The target was a rubrerythrin diiron-binding domain-containing protein from Eubacteriales.

Target sequence: MDALNYLYLALEDKIANQSFYNHFSVRITNPVVREFFTRLRDEEMAHISALQKEIIAIEAKPFPVNIISPKFKV

Starting nanobody, numbered sequentially along the chain: DVQLVESGGGLVQPGGSLRLSCAASGRTLSSNTMGWFRQAPGKAREFVVAIKPRSGTDDAVSLEGRFTISRDNAKNTVYLQINSLRPEDTAVYYCASAPPGPPPFWGLELVYEYWGQGTLVTVSS

Computed backbone of the complex, before any changes:
Amino acid sequence: MDALNYLYLALEDKIANQSFYNHFSVRITNPVVREFFTRLRDEEMAHISALQKEIIAIEAKPFPVNIISPKFKV
Amino acid sequence: DVQLVESGGGLVQPGGSLRLSCAASGRTLSSNTMGWFRQAPGKAREFVVAIKPRSGTDDAVSLEGRFTISRDNAKNTVYLQINSLRPEDTAVYYCASAPPGPPPFWGLELVYEYWGQGTLVTVSS
Repeated sequence: MDALNYLYLALEDKIANQSFYNHFSVRITNPVVREFFTRLRDEEMAHISALQKEIIAIEAKPFPVNIISPKFKV
Repeated sequence: DVQLVESGGGLVQPGGSLRLSCAASGRTLSSNTMGWFRQAPGKAREFVVAIKPRSGTDDAVSLEGRFTISRDNAKNTVYLQINSLRPEDTAVYYCASAPPGPPPFWGLELVYEYWGQGTLVTVSS
């Protein structure tokens, strides 16, 4: 499995976590607990954004100079 | 909506085994986290075991190795096998359902949206 595939797996994980936190952030009535889930949701969104930026930057490079992909790790 | 019905509780001897069932109606729960909790007399309810579907296999976490959870999606039923029963296992056992989420939340009661009525397990000599 190449390095880019690991980034996509991490992205999928963060999207699933964000969805879970969002589910409770709109359903819980206790404002302290709701705010807790809202913060976790927003943190996951930041992780999603960072991973998307890295994936876009890797995919935009047209030649194989210091590619972190298939010859980097298993 | 969703109703969870536990069964299989009763009086058992120490060292014995018991299998509890949790049948769901109203909605298929094959993609949900299913958990077992218990509440002994005079004590707070505590997490026992949970099972969550994941790609290719279900993932499970238990309080102790004596507790085994399994799922039969065709019957919309979850089972709790309790082995080597001890008097301290005497409690009302509850089945519960939550949306799938990260492992640190599997023992957190507030994320479980549907609960059964409980089934009493009594372990006495």

All structures and effects described here were computed by a structural model, and although plausible, they have not been checked by experiment.

The first variant carried P104E in the nanobody's CDR3, where the proline had no lasting contact with the target. Predicted binding was stronger, and the variant became the baseline. E104 made no lasting contact either, so the interface contacts did not explain the gain.

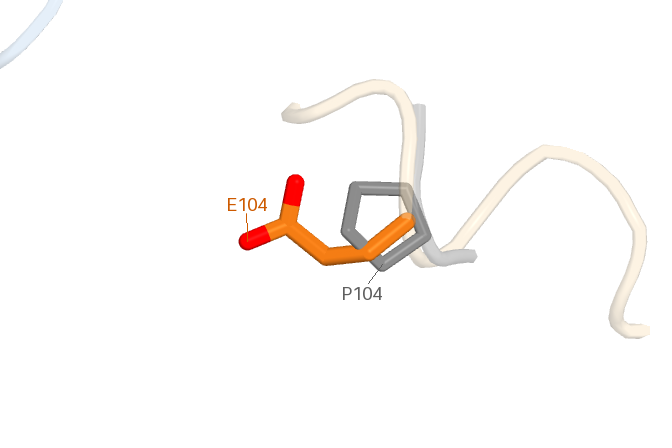
Close-up of P104E with the old side chain in gray and the new one in orange; target residues, blue in these close-ups, are too distant to be drawn here. Dashes in these pictures mark polar contacts in a single prediction; the text goes by what most predictions agree on, which may be fewer bonds.

G101S replaced a CDR3 glycine that grazed the target's N17 and F20. The substitution was predicted to destabilize the complex greatly and was dropped. The model could not place this variant reliably. Glycine takes little room and adopts backbone angles that other residues resist, and either property may have mattered so close to the target helix.

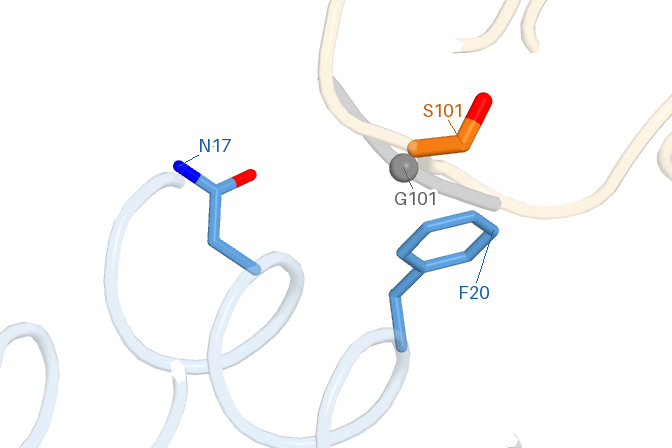
G101S beside target residues N17 and F20.

F105L altered a CDR3 residue that lay against an aromatic cluster on the target, formed by F20, Y21, F36 and F37. Predicted binding was weaker, so F105 stayed. No trustworthy pose emerged for the variant. Leucine is hydrophobic too, but it probably lacked the reach and the broad, flat face needed to fit among these rings.

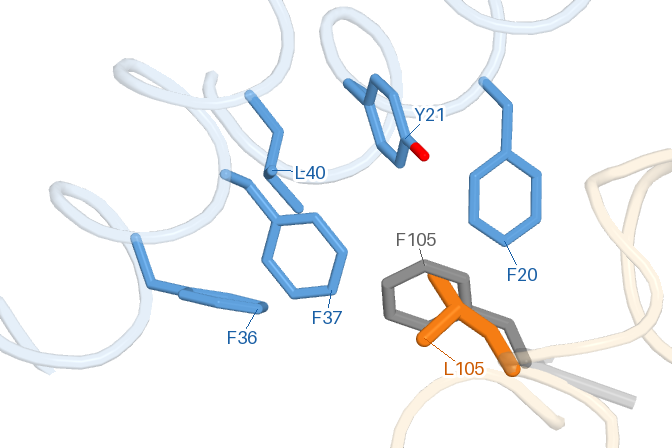
F105L with target residues F20, Y21, F36, F37 and L40.

The next variant combined S31T in CDR1 with P99I and L110F in CDR3. S31 had no persistent contact, P99 rested on the target's F20, H23 and F24, and L110 only brushed its F24 and I28. Together the substitutions were predicted to stabilize the complex, and all three entered the baseline. T31 remained out of steady contact, I99 lay against F20 and H23, and F110 packed against F24 and F37. Elsewhere, the nanobody's F105 lost its packing with the target's F36, as did its E113 with H23. A larger ring filling out the hydrophobic patch at position 110 was a plausible source of the gain, but no substitution could be credited individually.

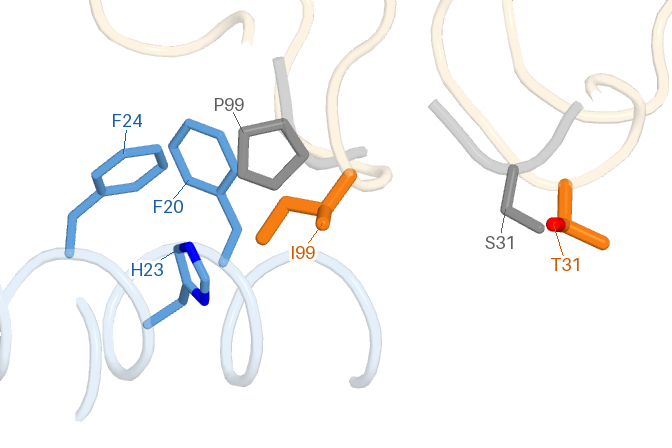
P99I and S31T, with target residues F20, H23 and F24.

R54G, I99V and F110E were then introduced together. R54, in CDR2, formed a salt bridge with the target's E12, while I99 covered F20 and H23 and F110 met F24 and F37. Predicted binding was much weaker, and the baseline was kept. The variant had no dependable pose. It removed a charge pair, shortened a nonpolar side chain and put a carboxylate where an aromatic ring had met other rings, and any of these could have contributed.

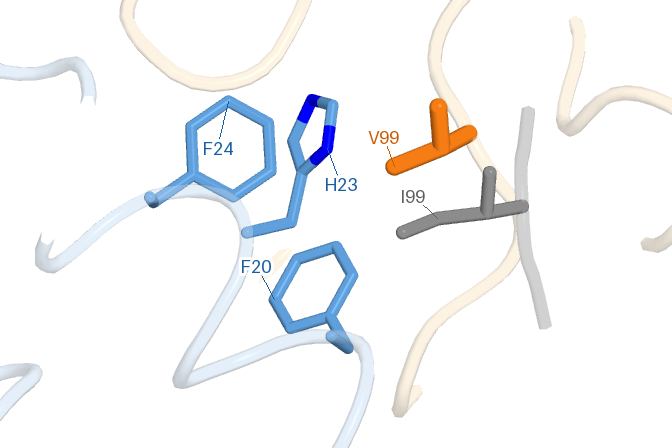
I99V near target residues F20, H23 and F24.

G101S was tried again on the current baseline, in which the glycine still lightly touched the target's N17 and F20. Once more, predicted binding fell steeply and the glycine was retained. The model again failed to settle on a pose, suggesting that the substitutions adopted in the meantime had not made room for serine.

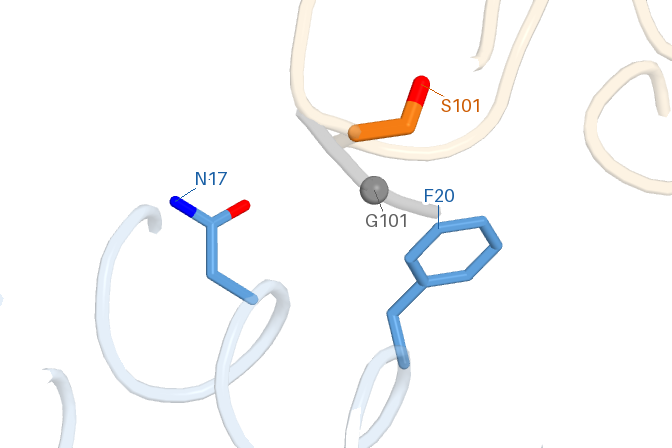
G101S with N17 and F20 of the target.

F110I changed only the nanobody ring that packed against the target's F24 and F37. A large destabilization of the complex was predicted, and F110 was kept. The variant could not be positioned with confidence. Since leucine had served here in earlier baselines, an aromatic ring was evidently not essential for a pose. Isoleucine branches next to the backbone, and that shape, along with the loss of ring surface, may have suited the site poorly.

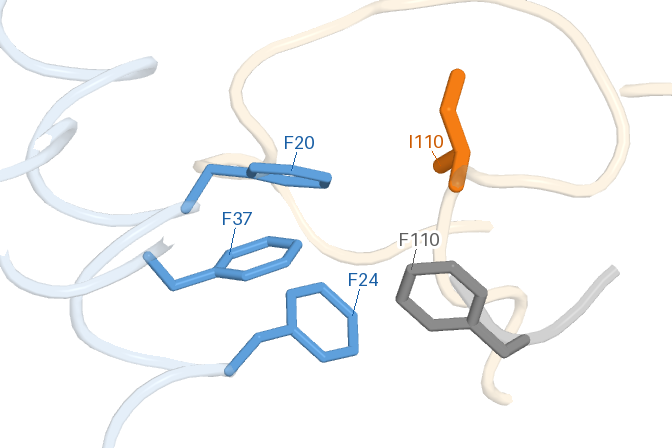
F110I laid onto the earlier design's pose, with target residues F20, F24 and F37.

Another variant joined R54Q, I99T and V111L. In the baseline, R54 paired with the target's E12, I99 contacted F20 and H23, and the CDR3 residue V111 sat against F20 and F24. Predicted binding was far weaker, and none of the three was carried forward. No reliable pose was found. The lost positive charge, the new hydroxyl beside an aromatic surface and the longer side chain at 111 were all possible causes that this variant could not separate.

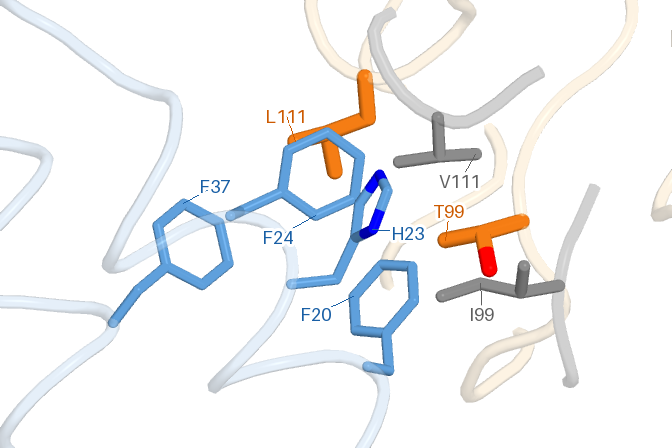
I99T and V111L among target residues F20, H23, F24 and F37.

P100W put a bulky aromatic residue in place of a CDR3 proline that just reached the target's A16 and F20. It was predicted to destabilize the complex severely, so the proline remained. W100 did find partners, packing against E12 and A16, which showed that new contacts need not improve a design. The indole may have been awkward beside an acidic residue, or the loop may have needed the backbone restraint of proline.

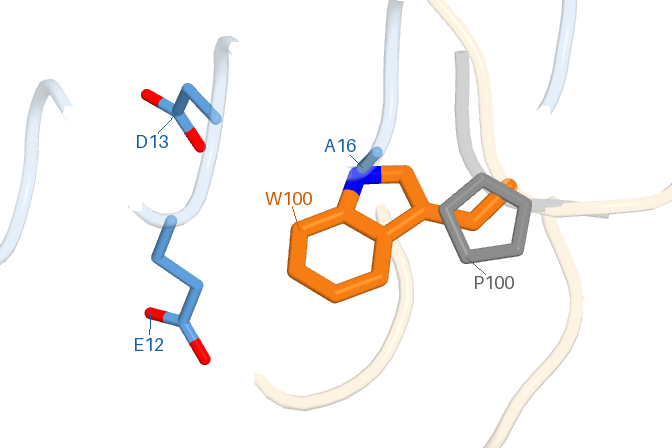
P100W with target residues E12, D13 and A16.

V111M lengthened the nanobody side chain that rested on the target's F20 and F24. Predicted binding weakened sharply, leaving the baseline unchanged. The model offered no convincing placement. Methionine preserved the nonpolar character, so the likely difficulty was fitting a long, flexible chain into a space suited to compact valine.

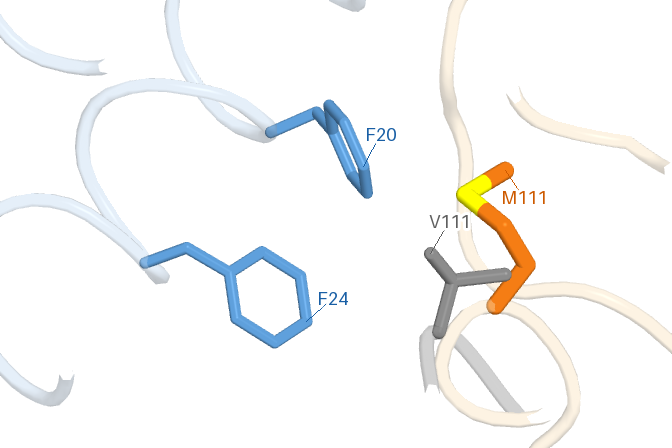
V111M beside target residues F20 and F24.

P102S replaced a CDR3 proline nestled against the target's N17, F20 and Y21. The complex was predicted to be much less stable, and the substitution was discarded. The variant's pose was uncertain. Proline rings stack well on aromatic faces while also restricting the backbone, and serine would have supplied neither effect.

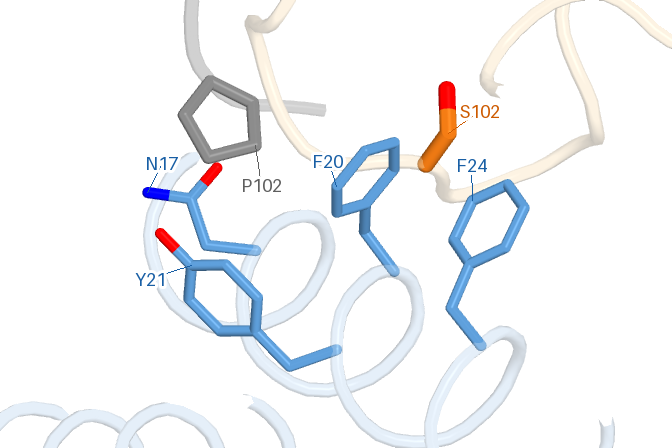
P102S laid onto the earlier design's pose, with target residues N17, F20, Y21 and F24.

P102K placed a long, positively charged side chain at the same site, where the proline met N17, F20 and Y21. Predicted binding was again far weaker, and P102 stayed. No pose could be trusted. Lysine can interact favorably with aromatic rings, but here that apparently could not make up for the loss of a compact, rigid residue.

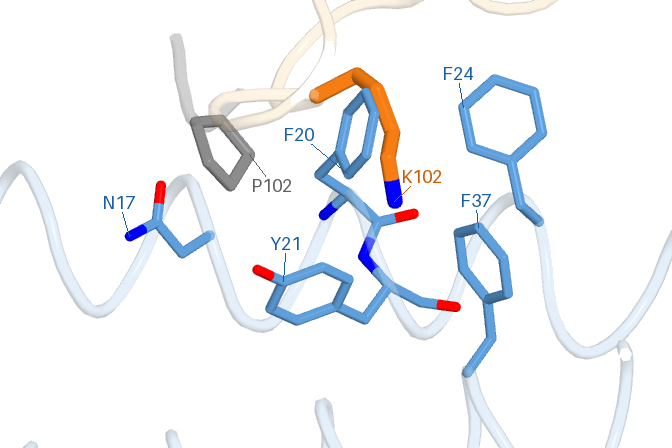
P102K laid onto the earlier design's pose, with target residues N17, F20, Y21, F24 and F37.

In CDR2, K52Y replaced a lysine that made only glancing contact with the target's D13. This substitution was predicted to stabilize the complex, and it joined the baseline. Y52 itself had no steady contact with the target. However, the nanobody's S55 gained backbone and side-chain hydrogen bonds to D13, and its W106 began to pack against the target's F20. The benefit therefore seemed indirect, perhaps arising because tyrosine helped the loops settle into a better arrangement.

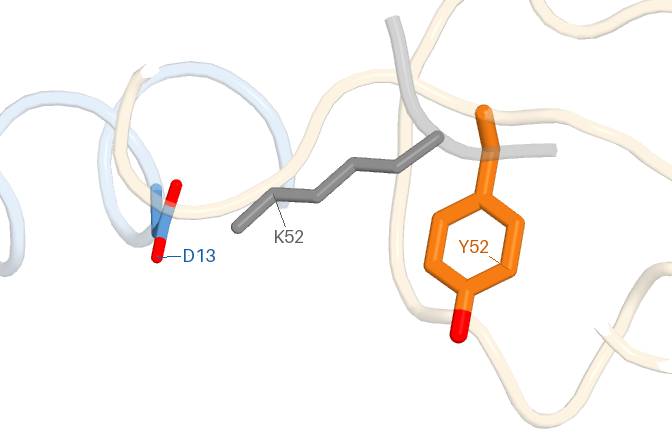
K52Y near target residue D13.

I99K introduced a charge where the nanobody's isoleucine lay against the target's F20 and H23. Predicted binding was much weaker, and isoleucine was retained. K99 still packed against H23 but no longer against F20, and the nanobody's E113 lost the packing with H23 that it had by then recovered. This part of the surface probably preferred a compact nonpolar group, such as isoleucine or the original proline, to a flexible charged one.

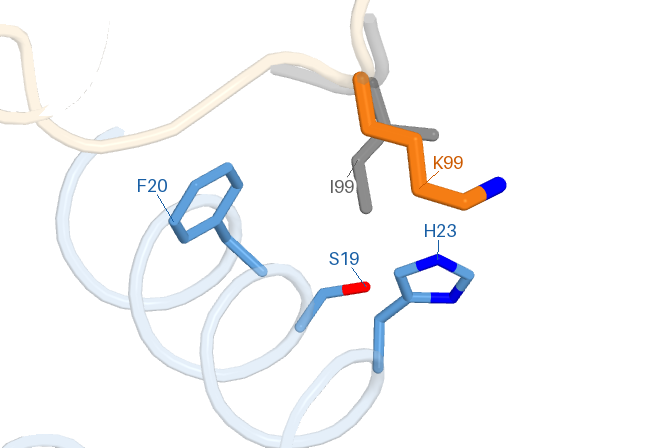
I99K with target residues S19, F20 and H23.

S55N and G56N in CDR2 were combined with I99V. S55 was hydrogen-bonded to the target's D13, G56 skimmed L9 and E12, and I99 contacted F20 and H23. The combination was predicted to destabilize the complex greatly and was not adopted. Neither asparagine held a steady contact, and the nanobody's W106 lost its packing on F20, although R54 regained a salt bridge to E12 that this baseline lacked. V99 kept the same partners as isoleucine. The contacts thus pointed toward the lost D13 hydrogen bonds and a disturbed CDR2, without establishing which substitution was responsible.

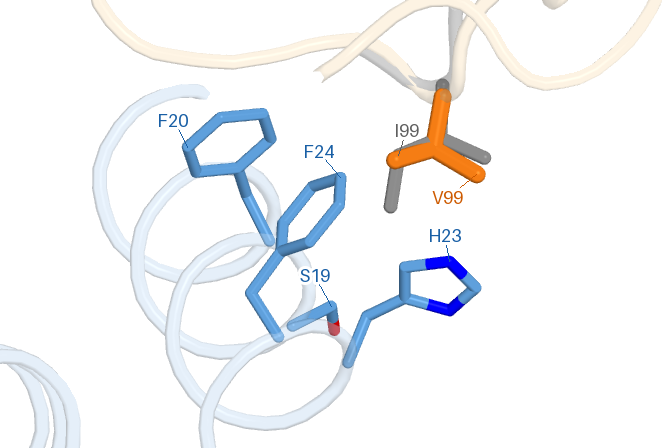
I99V with target residues S19, F20, H23 and F24.

P102S was revisited in the baseline containing Y52, where the proline still packed against the target's N17, F20 and Y21. As before, predicted binding dropped steeply and the variant was set aside. Its placement remained unresolved, so the added CDR2 hydrogen bonds apparently could not compensate for the missing proline.

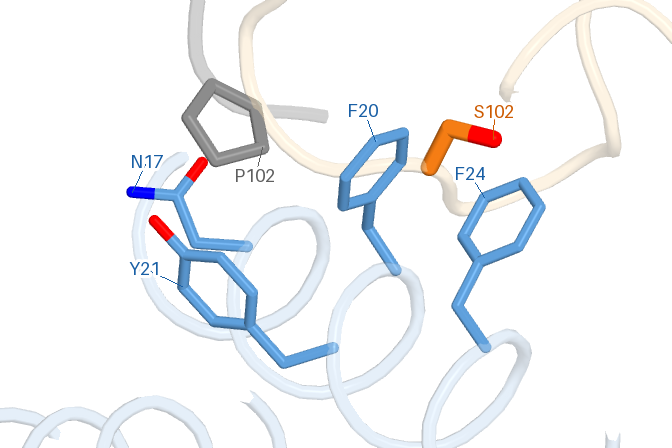
P102S laid onto the earlier design's pose, beside target residues N17, F20, Y21 and F24.

P102L gave the same position, facing N17, F20 and Y21, a larger hydrophobic side chain. A large loss of stability was predicted for the complex, and the baseline stood. This variant also lacked a credible pose. With small polar, charged and hydrophobic replacements all faring badly, the site most likely depended on proline's particular shape and backbone constraint.

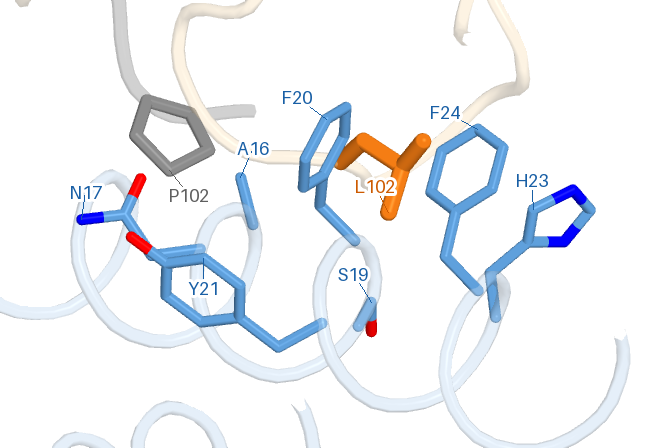
P102L laid onto the earlier design's pose, with nearby target residues including N17, F20, Y21 and F24.

V111Y set an aromatic ring in place of the nanobody valine that contacted the target's F20 and F24. Predicted binding was far weaker, so V111 was kept. The model found no secure pose. Like methionine, and like the leucine tried in combination, tyrosine was larger than valine, consistent with a site that had little spare room.

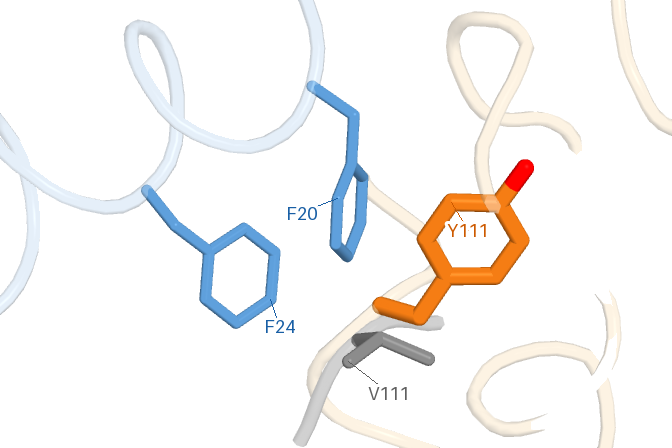
V111Y with target residues F20 and F24.

The best design overall was the baseline carrying S31T, K52Y, P99I, P104E and L110F. Its predicted binding was much stronger than that of the starting nanobody, although the modelled interface was only moderately confident.

Final sequence: DVQLVESGGGLVQPGGSLRLSCAASGRTLSTNTMGWFRQAPGKAREFVVAIYPRSGTDDAVSLEGRFTISRDNAKNTVYLQINSLRPEDTAVYYCASAIPGPPEFWGLEFVYEYWGQGTLVTVSS

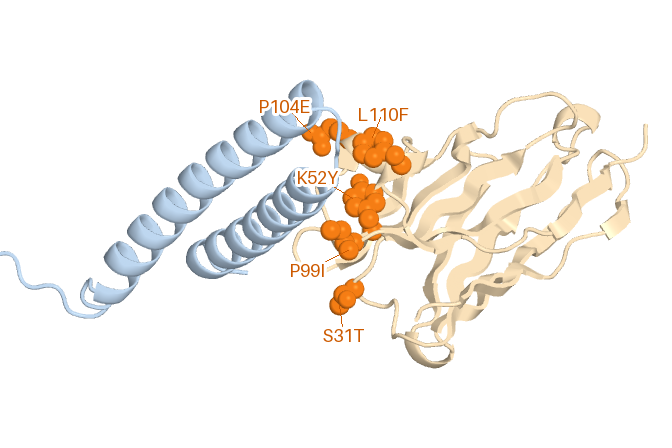
The whole final complex, with the target in pale blue, the nanobody in pale orange and the side chains that differ from the start as orange spheres.

The predictions favored a binder that fitted CDR3 closely over the target's aromatic helical surface, centered on F20. On the nanobody, this meant a compact nonpolar residue at 99 against F20 and H23, proline at 102 against N17, F20 and Y21, phenylalanine at 105 against F20, Y21 and F37, and small, branched valine at 111 against F20 and F24. W106 added packing on F20, and F110 met F37 in the final model. Polar side chains served the margins: the nanobody's E113 hydrogen-bonded to H23, S55 hydrogen-bonded to D13, and R54 ended up lying against D13 and hydrogen-bonding to N17. Tyrosine at 52 and glutamate at 104 were favored without steady contacts of their own.

The predictions argued against replacing the P100, G101 and P102 stretch, putting lysine at 99, exchanging the rings at 105 and 110 for the aliphatic side chains tried, or enlarging V111. Combinations that disturbed the polar CDR2 contacts were also disfavored. Across the aromatic surface, the modelled preference was for a precise match of shape, and hydrophobicity or added bulk alone was not enough.